# Mutating a minibinder against a TRM112-like protein

The surface this binder covers is made of helices and neighbouring loops, with hydrophobic side chains lying among polar and charged ones. It belongs to the multifunctional methyltransferase subunit TRM112-like protein from Myxobolidae. The binder, 77 residues long, meets it mainly through its third and fourth helices. All structures and outcomes here are computed predictions that no measurement has verified.

Target sequence: MKLLVHNILKSNDPASKIGYPLKLQIDEKTELHINYNANTIKNLLTKIDYGVLCDVSRIAGYDKLPDMLPSPDQQDEEFLKMVHHALLEIDVVEGSLEDPDTGRVYQIHNGIPNMIIEFSHVKF

Starting binder: GITREELKDLIIETYKKGKKEGKSLEEIAKEIMEKAKEKSPEAAKYVVEEVRELFIPYFESNPREYDELVLHLVLFQ

Structure prediction before any mutation:
Amino acid sequence: MKLLVHNILKSNDPASKIGYPLKLQIDEKTELHINYNANTIKNLLTKIDYGVLCDVSRIAGYDKLPDMLPSPDQQDEEFLKMVHHALLEIDVVEGSLEDPDTGRVYQIHNGIPNMIIEFSHVKF
Amino acid sequence: GITREELKDLIIETYKKGKKEGKSLEEIAKEIMEKAKEKSPEAAKYVVEEVRELFIPYFESNPREYDELVLHLVLFQ
């Protein structure tokens, strides 16, 4: 699971009020190589929660992101490359995601978050 | 409107058709998002969420395709 996927994930527990952000626990991670594209990262920065990215990147051991999102004119190539690394190159292989409202836990196995809810909550 | 099951079918059918036609994951993601928006602007907000639930049956053998599809869906959202 890339940290981009964490940033957009929301709990699907019917009892949850907000279900975001999910609390990340990392048991195993790896680093990927993904080709850098400045325009892709600039676009993603308009759509993600930067504060949430900073929090989980630190949980993953990546401390380079500034605490506050720089203004667009201060988002130089060095900053964009740091965001690129955090969003796309850190992969959570094993771990868990917890709903902050209900405590429901979703397992991450082989890089895949299992967001399936029990049949008792699924409409046919 | 569109039901949750109809949205899942739309995603699966569009993905399978696009793969068979040799489309890139970017083109497939664009088509999924456009079709979802045509059915309901509300349904388009749940496309990424529905793709996550489909991963195990359709993407488990290729997690890189899943991650790339999600990236493009977010970019087209």

Each round is compared with the baseline, the best design so far. Target residues are labelled as such; all others are the binder's.

## Round 1: p.Phe55Tyr + p.Leu75Met

Q: Phe55, on helix 3, has no steady target contact. Leu75, on helix 4, rests against target Asn43 and Leu44, and its backbone hydrogen-bonds to target Lys47. Does p.Phe55Tyr + p.Leu75Met weaken binding?

A: No, predicted binding looks unaffected, and the baseline stays. Tyr55 reaches target Ile112 and Pro113, while Met75 keeps leucine's contacts and adds target Thr40. The extra contacts bring no evident gain.

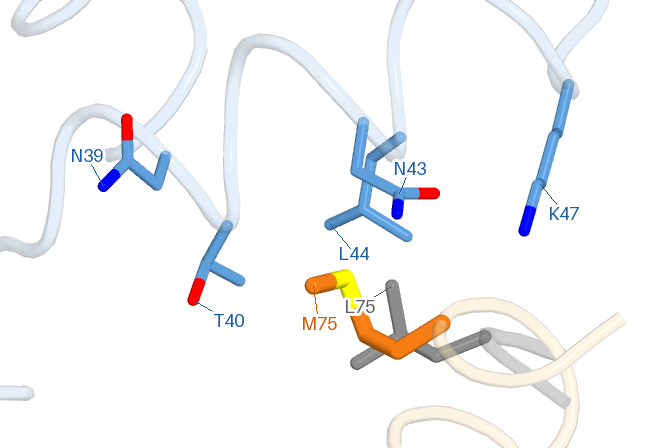
Binder p.Leu75Met beside target Thr40, Asn43, Leu44 and Lys47, with the old side chain gray, the new one orange and target residues blue. Throughout, dashed lines are the polar contacts of just the one model drawn; a bond that most other predictions lack is treated as absent in the text.

## Round 2: p.Leu75Gly

Q: Glycine removes the side chain lying against target Asn43 and Leu44. Does p.Leu75Gly make the binder bind better?

A: No, it is predicted to bind far worse, so Leu75 stays. The variant cannot be placed reliably on the target. Glycine probably both sacrifices hydrophobic contact and loosens helix 4.

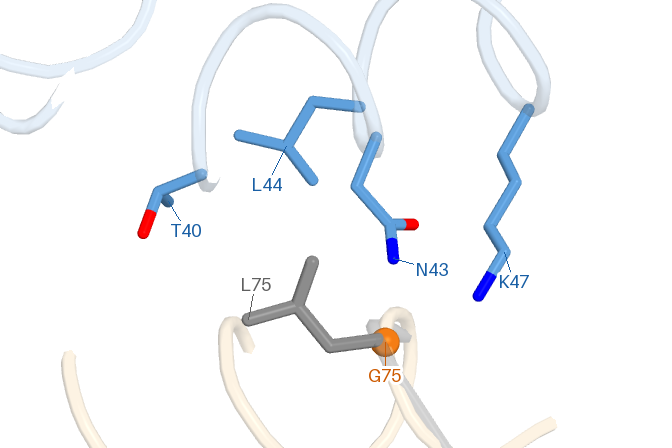
Binder p.Leu75Gly, laid onto the earlier pose, near target Asn43, Leu44 and Lys47.

## Round 3: p.Leu75Ala

Q: Alanine leaves a methyl group where leucine meets target Asn43 and Leu44. Keep or toss p.Leu75Ala?

A: Toss; predicted binding worsens, and the pose is again uncertain. Alanine suits helices, so the missing bulk is the likely problem, which fits methionine being tolerated.

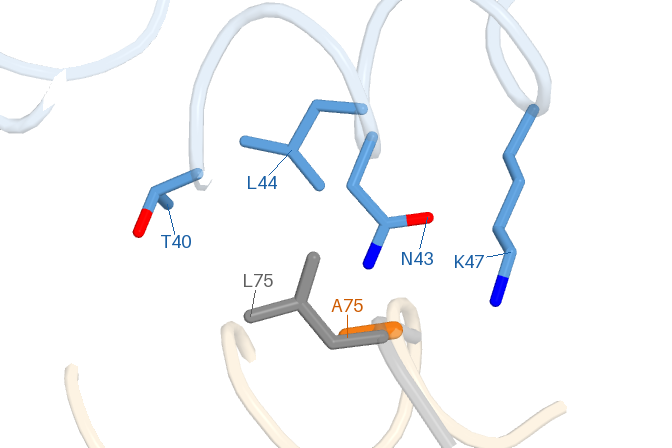
Binder p.Leu75Ala near target Asn43, Leu44 and Lys47.

## Round 4: p.Glu60Arg

Q: Glu60, on helix 3, lies against target Ile112. What happens to binding if we reverse its charge with p.Glu60Arg?

A: Predicted binding is roughly unchanged, and Glu60 stays. Arg60 only grazes target Ile112, suggesting that neither this contact nor the charge matters much.

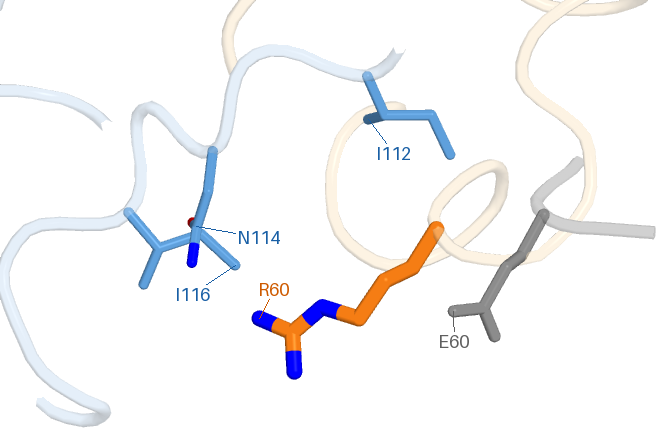
Binder p.Glu60Arg near target Ile112, Asn114 and Ile116.

## Round 5: p.Phe55Trp

Q: Phe55 has no lasting partner on the target. How does the bulkier p.Phe55Trp variant compare with the baseline in affinity?

A: Its computed affinity matches closely, and it is not adopted. Trp55 meets target Pro113, but the pose shifts and Glu53 loses its hydrogen bond to target Asn12. Gain and loss may cancel.

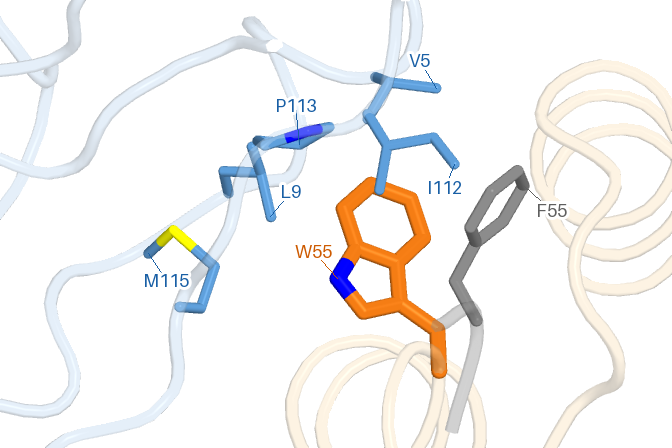
Binder p.Phe55Trp near target Ile112, Pro113 and Met115.

## Round 6: p.Gln77Tyr

Q: Gln77, in the binder's terminal loop, just brushes target Lys47. Does p.Gln77Tyr weaken binding?

A: No, modelled binding looks unaffected, and Gln77 stays. Tyr77 also only brushes that lysine, so its ring seems to find little to cover. Elsewhere, Ile56 loses contact with target Asn114.

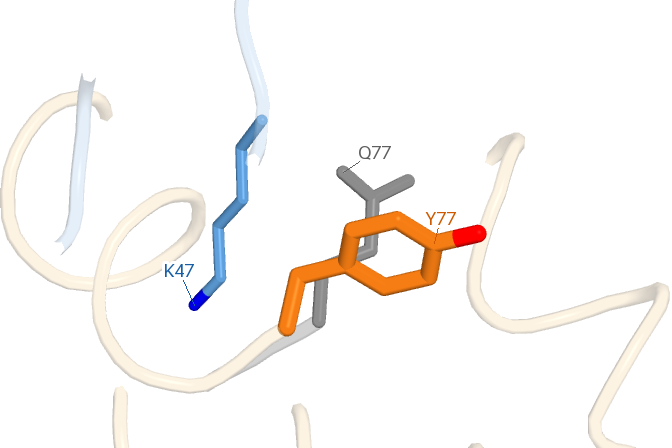
Binder p.Gln77Tyr near target Lys47.

## Round 7: p.Ile56Tyr + p.Val70Met

Q: Ile56, on helix 3, contacts target Asn114 and Ile116, while Val70, on helix 4, scarcely reaches target Val5 and Ile8. Does p.Ile56Tyr + p.Val70Met improve binding?

A: Yes, predicted binding goes up, and both mutations enter the baseline. Tyr56 spans target Ile112, Pro113, Asn114 and Ile116, while Met70 remains marginal. Arg52 gains a hydrogen bond to the backbone of target Lys10, Arg64 a salt bridge with target Asp91, and Tyr66 contact with target Ile112. Tyr56's broad ring plausibly suits the target loop, though neither mutation is tested alone.

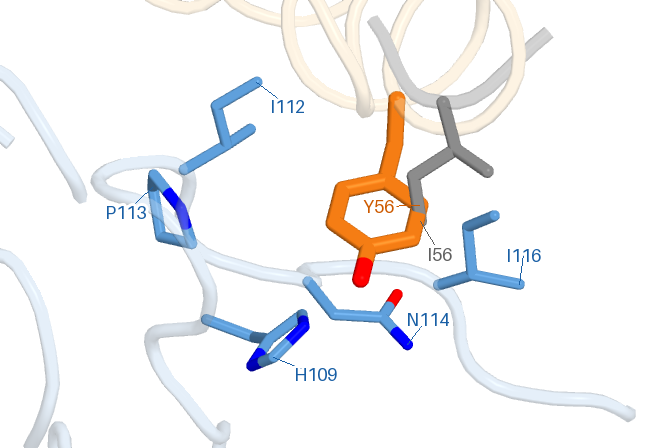
Binder p.Ile56Tyr near target Ile112, Pro113, Asn114 and Ile116.

## Round 8: p.Leu7Gly + p.Glu53Pro

Q: Leu7, on helix 1, makes no steady target contact, and Glu53, on helix 3, hydrogen-bonds to target Asn12. Keep or toss p.Leu7Gly + p.Glu53Pro?

A: Toss; computed binding worsens. Pro53 trades the hydrogen bond for contact with target Leu9 and Met115. Despite some new packing nearby, Arg52 loses its bond to target Lys10 and Tyr56 leaves target Ile116. Glycine and proline both tend to destabilize helices, so either could be responsible.

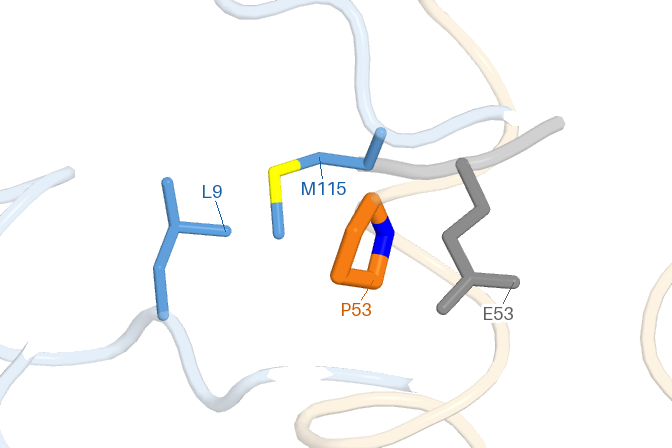
Binder p.Glu53Pro near target Leu9 and Met115, with the old binder laid onto the new pose.

## Round 9: p.Glu53Lys + p.Met70Phe

Q: Glu53 bonds to target Asn12, and Met70 skims target Val5 and Ile8. What happens to binding with p.Glu53Lys + p.Met70Phe?

A: It is predicted to weaken, and both mutations are dropped. Phe70 settles against target Val5 and Ile8, but Lys53 touches target Asn12 without a hydrogen bond. Arg64's salt bridge goes, and Tyr56 and Tyr66 lose some contact with the target loop. These losses may outweigh the ring's added packing.

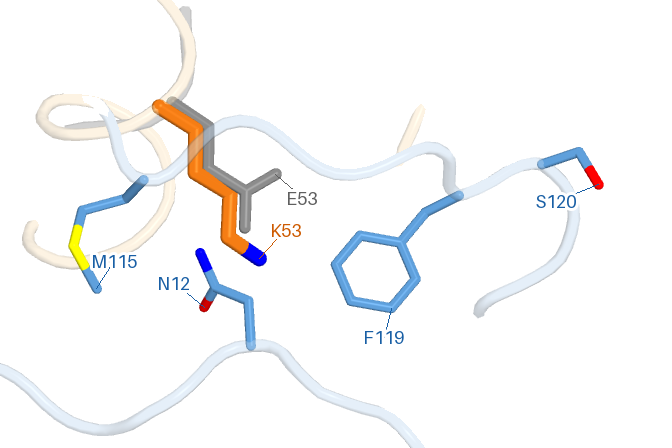
Binder p.Glu53Lys near target Asn12, Met115, Phe119 and Ser120.

## Round 10: p.Arg52Ile + p.Glu53His

Q: Arg52, on helix 3, contacts target Leu9 and Met115 and bonds to the backbone of target Lys10. Glu53 bonds to target Asn12. How does p.Arg52Ile + p.Glu53His compare with the baseline?

A: It outperforms the baseline in predicted affinity and replaces it. Ile52 sits against target Pro113 and Met115, and His53 against target Ile116. Glu49 takes over the bond to target Lys10, Met70 engages target Val5, and Val74 reaches target Leu4, although Arg64's salt bridge and some other packing disappear. Isoleucine plausibly suits its nonpolar neighbours, but this round cannot separate the two mutations.

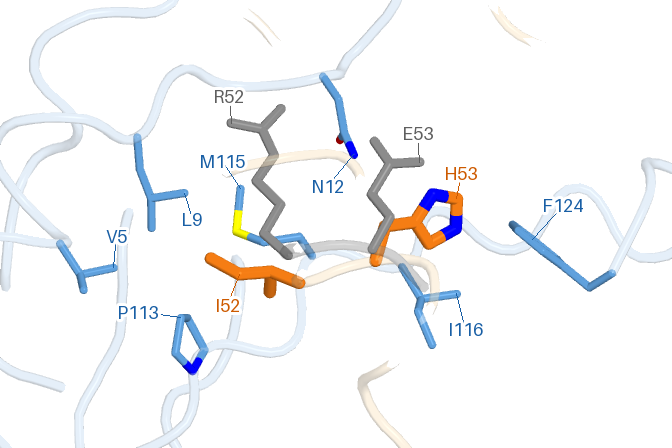
Binder p.Arg52Ile + p.Glu53His near target Leu9, Asn12, Pro113, Met115 and Ile116.

## Round 11: p.Phe59Ala

Q: Phe59, on helix 3, leans on target Ile112. Does p.Phe59Ala weaken binding?

A: Yes, in the prediction it does, so Phe59 stays. Ala59 still touches target Ile112 but presumably buries less of it. Glu49 loses its bond to target Lys10, and new contacts from His53 to target Met115 and Asp67 to target Lys2 apparently do not compensate.

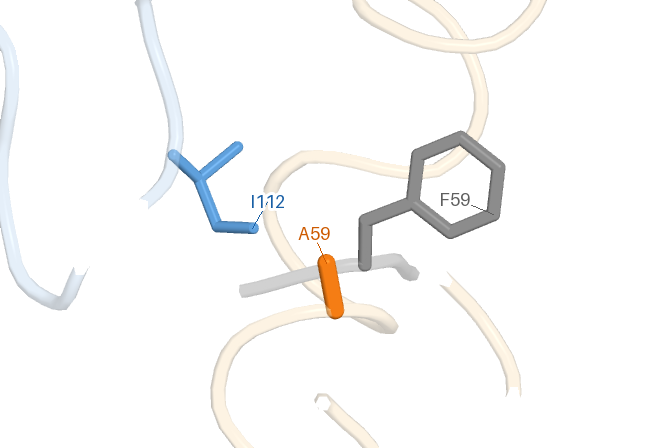
Binder p.Phe59Ala near target Ile112.

## Round 12: p.Glu49Asn

Q: Glu49, on helix 3, touches target Leu9 and hydrogen-bonds to the backbone of target Lys10. Does p.Glu49Asn make the binder bind better?

A: Yes, modelled binding goes up, and Asn49 joins the baseline. It keeps the backbone bond and adds one to target Asn12, while Tyr46 gains contact with target Lys10. A short amide that both donates and accepts hydrogen bonds seems well matched to this loop.

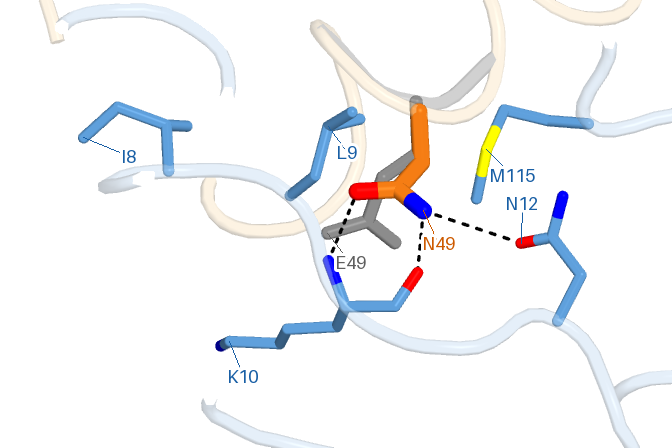
Binder p.Glu49Asn near target Leu9, Lys10 and Asn12.

## Round 13: p.His53Glu

Q: His53 rests on target Ile116. Keep or toss p.His53Glu, which restores the starting residue?

A: Keep; predicted binding improves, giving a new baseline. Glu53 now contacts target Met115 and Ile116 and hydrogen-bonds to the backbone of target Ile117. Its carboxylate is a good acceptor for a backbone NH, which probably explains the gain.

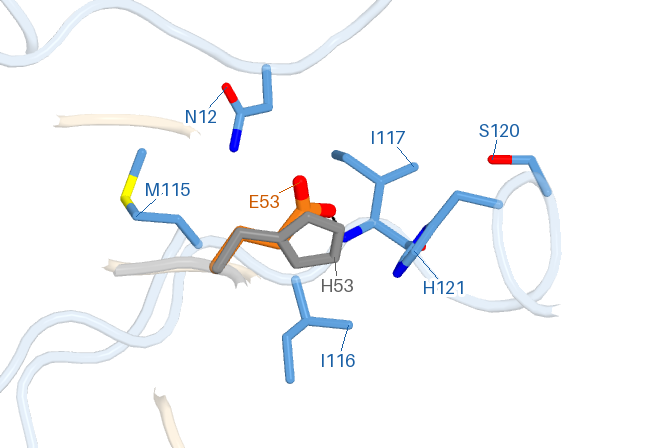
Binder p.His53Glu near target Met115, Ile116 and Ile117.

## Round 14: p.Glu53His + p.Asp67Gln

Q: Glu53 engages target Met115, Ile116 and Ile117, and Asp67, on helix 4, forms a salt bridge with target Lys2. What happens with p.Glu53His + p.Asp67Gln?

A: Computed binding gets weaker, and the baseline holds. His53 retains only target Ile116, and neutral Gln67 touches target Lys2 without a salt bridge. Undoing round 13 could explain the decline alone, so the bridge's value is uncertain.

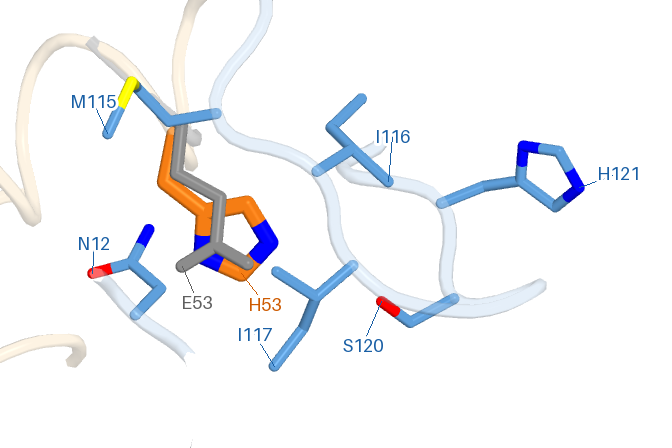
Binder p.Glu53His near target Met115, Ile116 and Ile117.

## Round 15: p.Arg4Met + p.Val74Tyr

Q: Arg4, on helix 1, grazes target Asn12. Val74, on helix 4, nestles among target Leu4, Ile8 and Leu44, its backbone bonded to target Lys47. How does p.Arg4Met + p.Val74Tyr compare with the baseline?

A: It falls far short in predicted affinity and is discarded. Met4 has no steady target contact. Tyr74 keeps valine's hydrophobic partners, adds target Ile48 and bonds to target Asn7, but loses the bond to target Lys47. Tyr46, Glu53 and Tyr66 also lose contacts. The large ring may pry the interface apart, though Met4 could contribute.

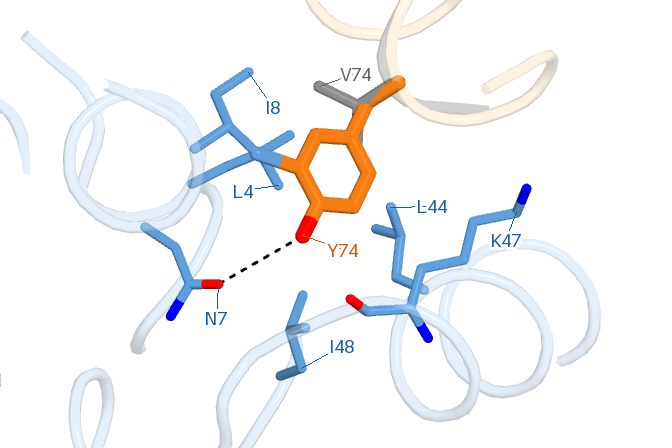
Binder p.Val74Tyr near target Leu4, Asn7, Ile8, Leu44, Lys47 and Ile48.

## Round 16: p.Asn49Gln + p.Phe59Met

Q: Asn49 bonds to target Lys10 and Asn12, and Phe59 covers target Ile112. Does p.Asn49Gln + p.Phe59Met weaken binding?

A: Yes, predicted binding drops sharply, and neither mutation is kept. Gln49 touches target Leu9 and retains the bond to target Lys10, but not to target Asn12. Met59 still meets target Ile112. Tyr46 and Tyr66 lose contacts, while the binder's N-terminal region picks up target Phe124. An overlong amide and a missing ring may both matter.

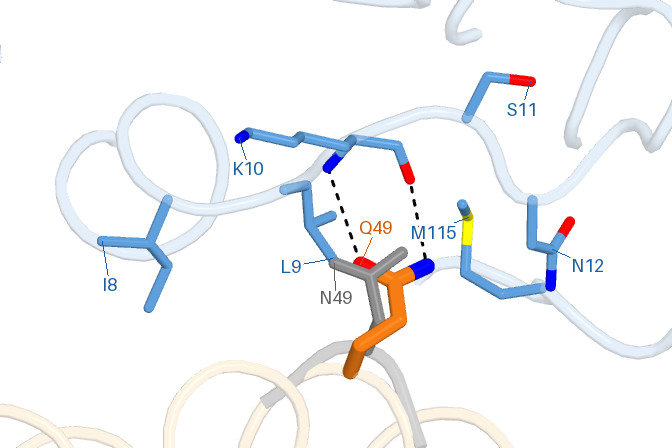
Binder p.Asn49Gln near target Leu9, Lys10 and Asn12.

## The final design and what this target wants

The best design comes from round 13 and is predicted to bind far better than the start. It carries p.Glu49Asn + p.Arg52Ile + p.Ile56Tyr + p.Val70Met.

Final binder: GITREELKDLIIETYKKGKKEGKSLEEIAKEIMEKAKEKSPEAAKYVVNEVIELFYPYFESNPREYDELMLHLVLFQ

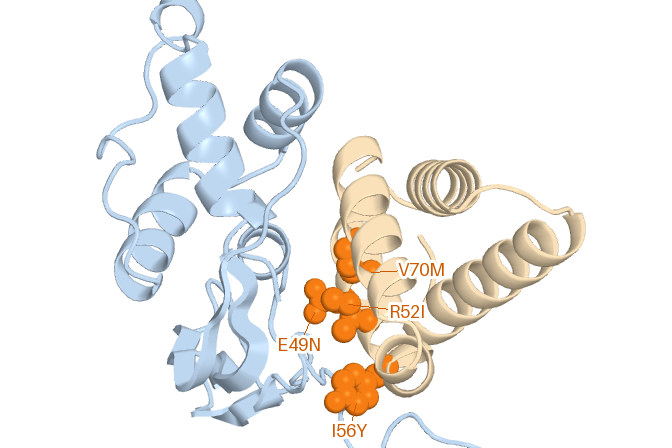
The final complex, with the target pale blue, the binder pale orange and side chains that differ from the start as orange spheres.

On helix 3, the predictions favor polar groups that reach the target's loop backbone: a short amide at 49 for target Lys10 and the nearby Asn12, and a carboxylate at 53 for target Ile117. Beside them, they favor hydrophobic and aromatic cover for target Ile112 to Ile116, supplied by Ile52, Tyr56 and Phe59, though Ile52 and Tyr56 are never tested alone.

On helix 4, they favor compact Val74 among target Leu4, Ile8 and Leu44, and a larger hydrophobic residue, leucine or methionine, at 75. Both positions bond to target Lys47 through their backbones. Met70 meets target Val5 and Asp67 pairs with target Lys2, but their individual value is unresolved.

The changes tried at 55, 60 and 77 offer little. The predictions argue against shrinking 59 or 75 and, less certainly because the mutations come in pairs, against a bulky ring at 74, a longer amide at 49, lysine at 53, and glycine or proline within the helices.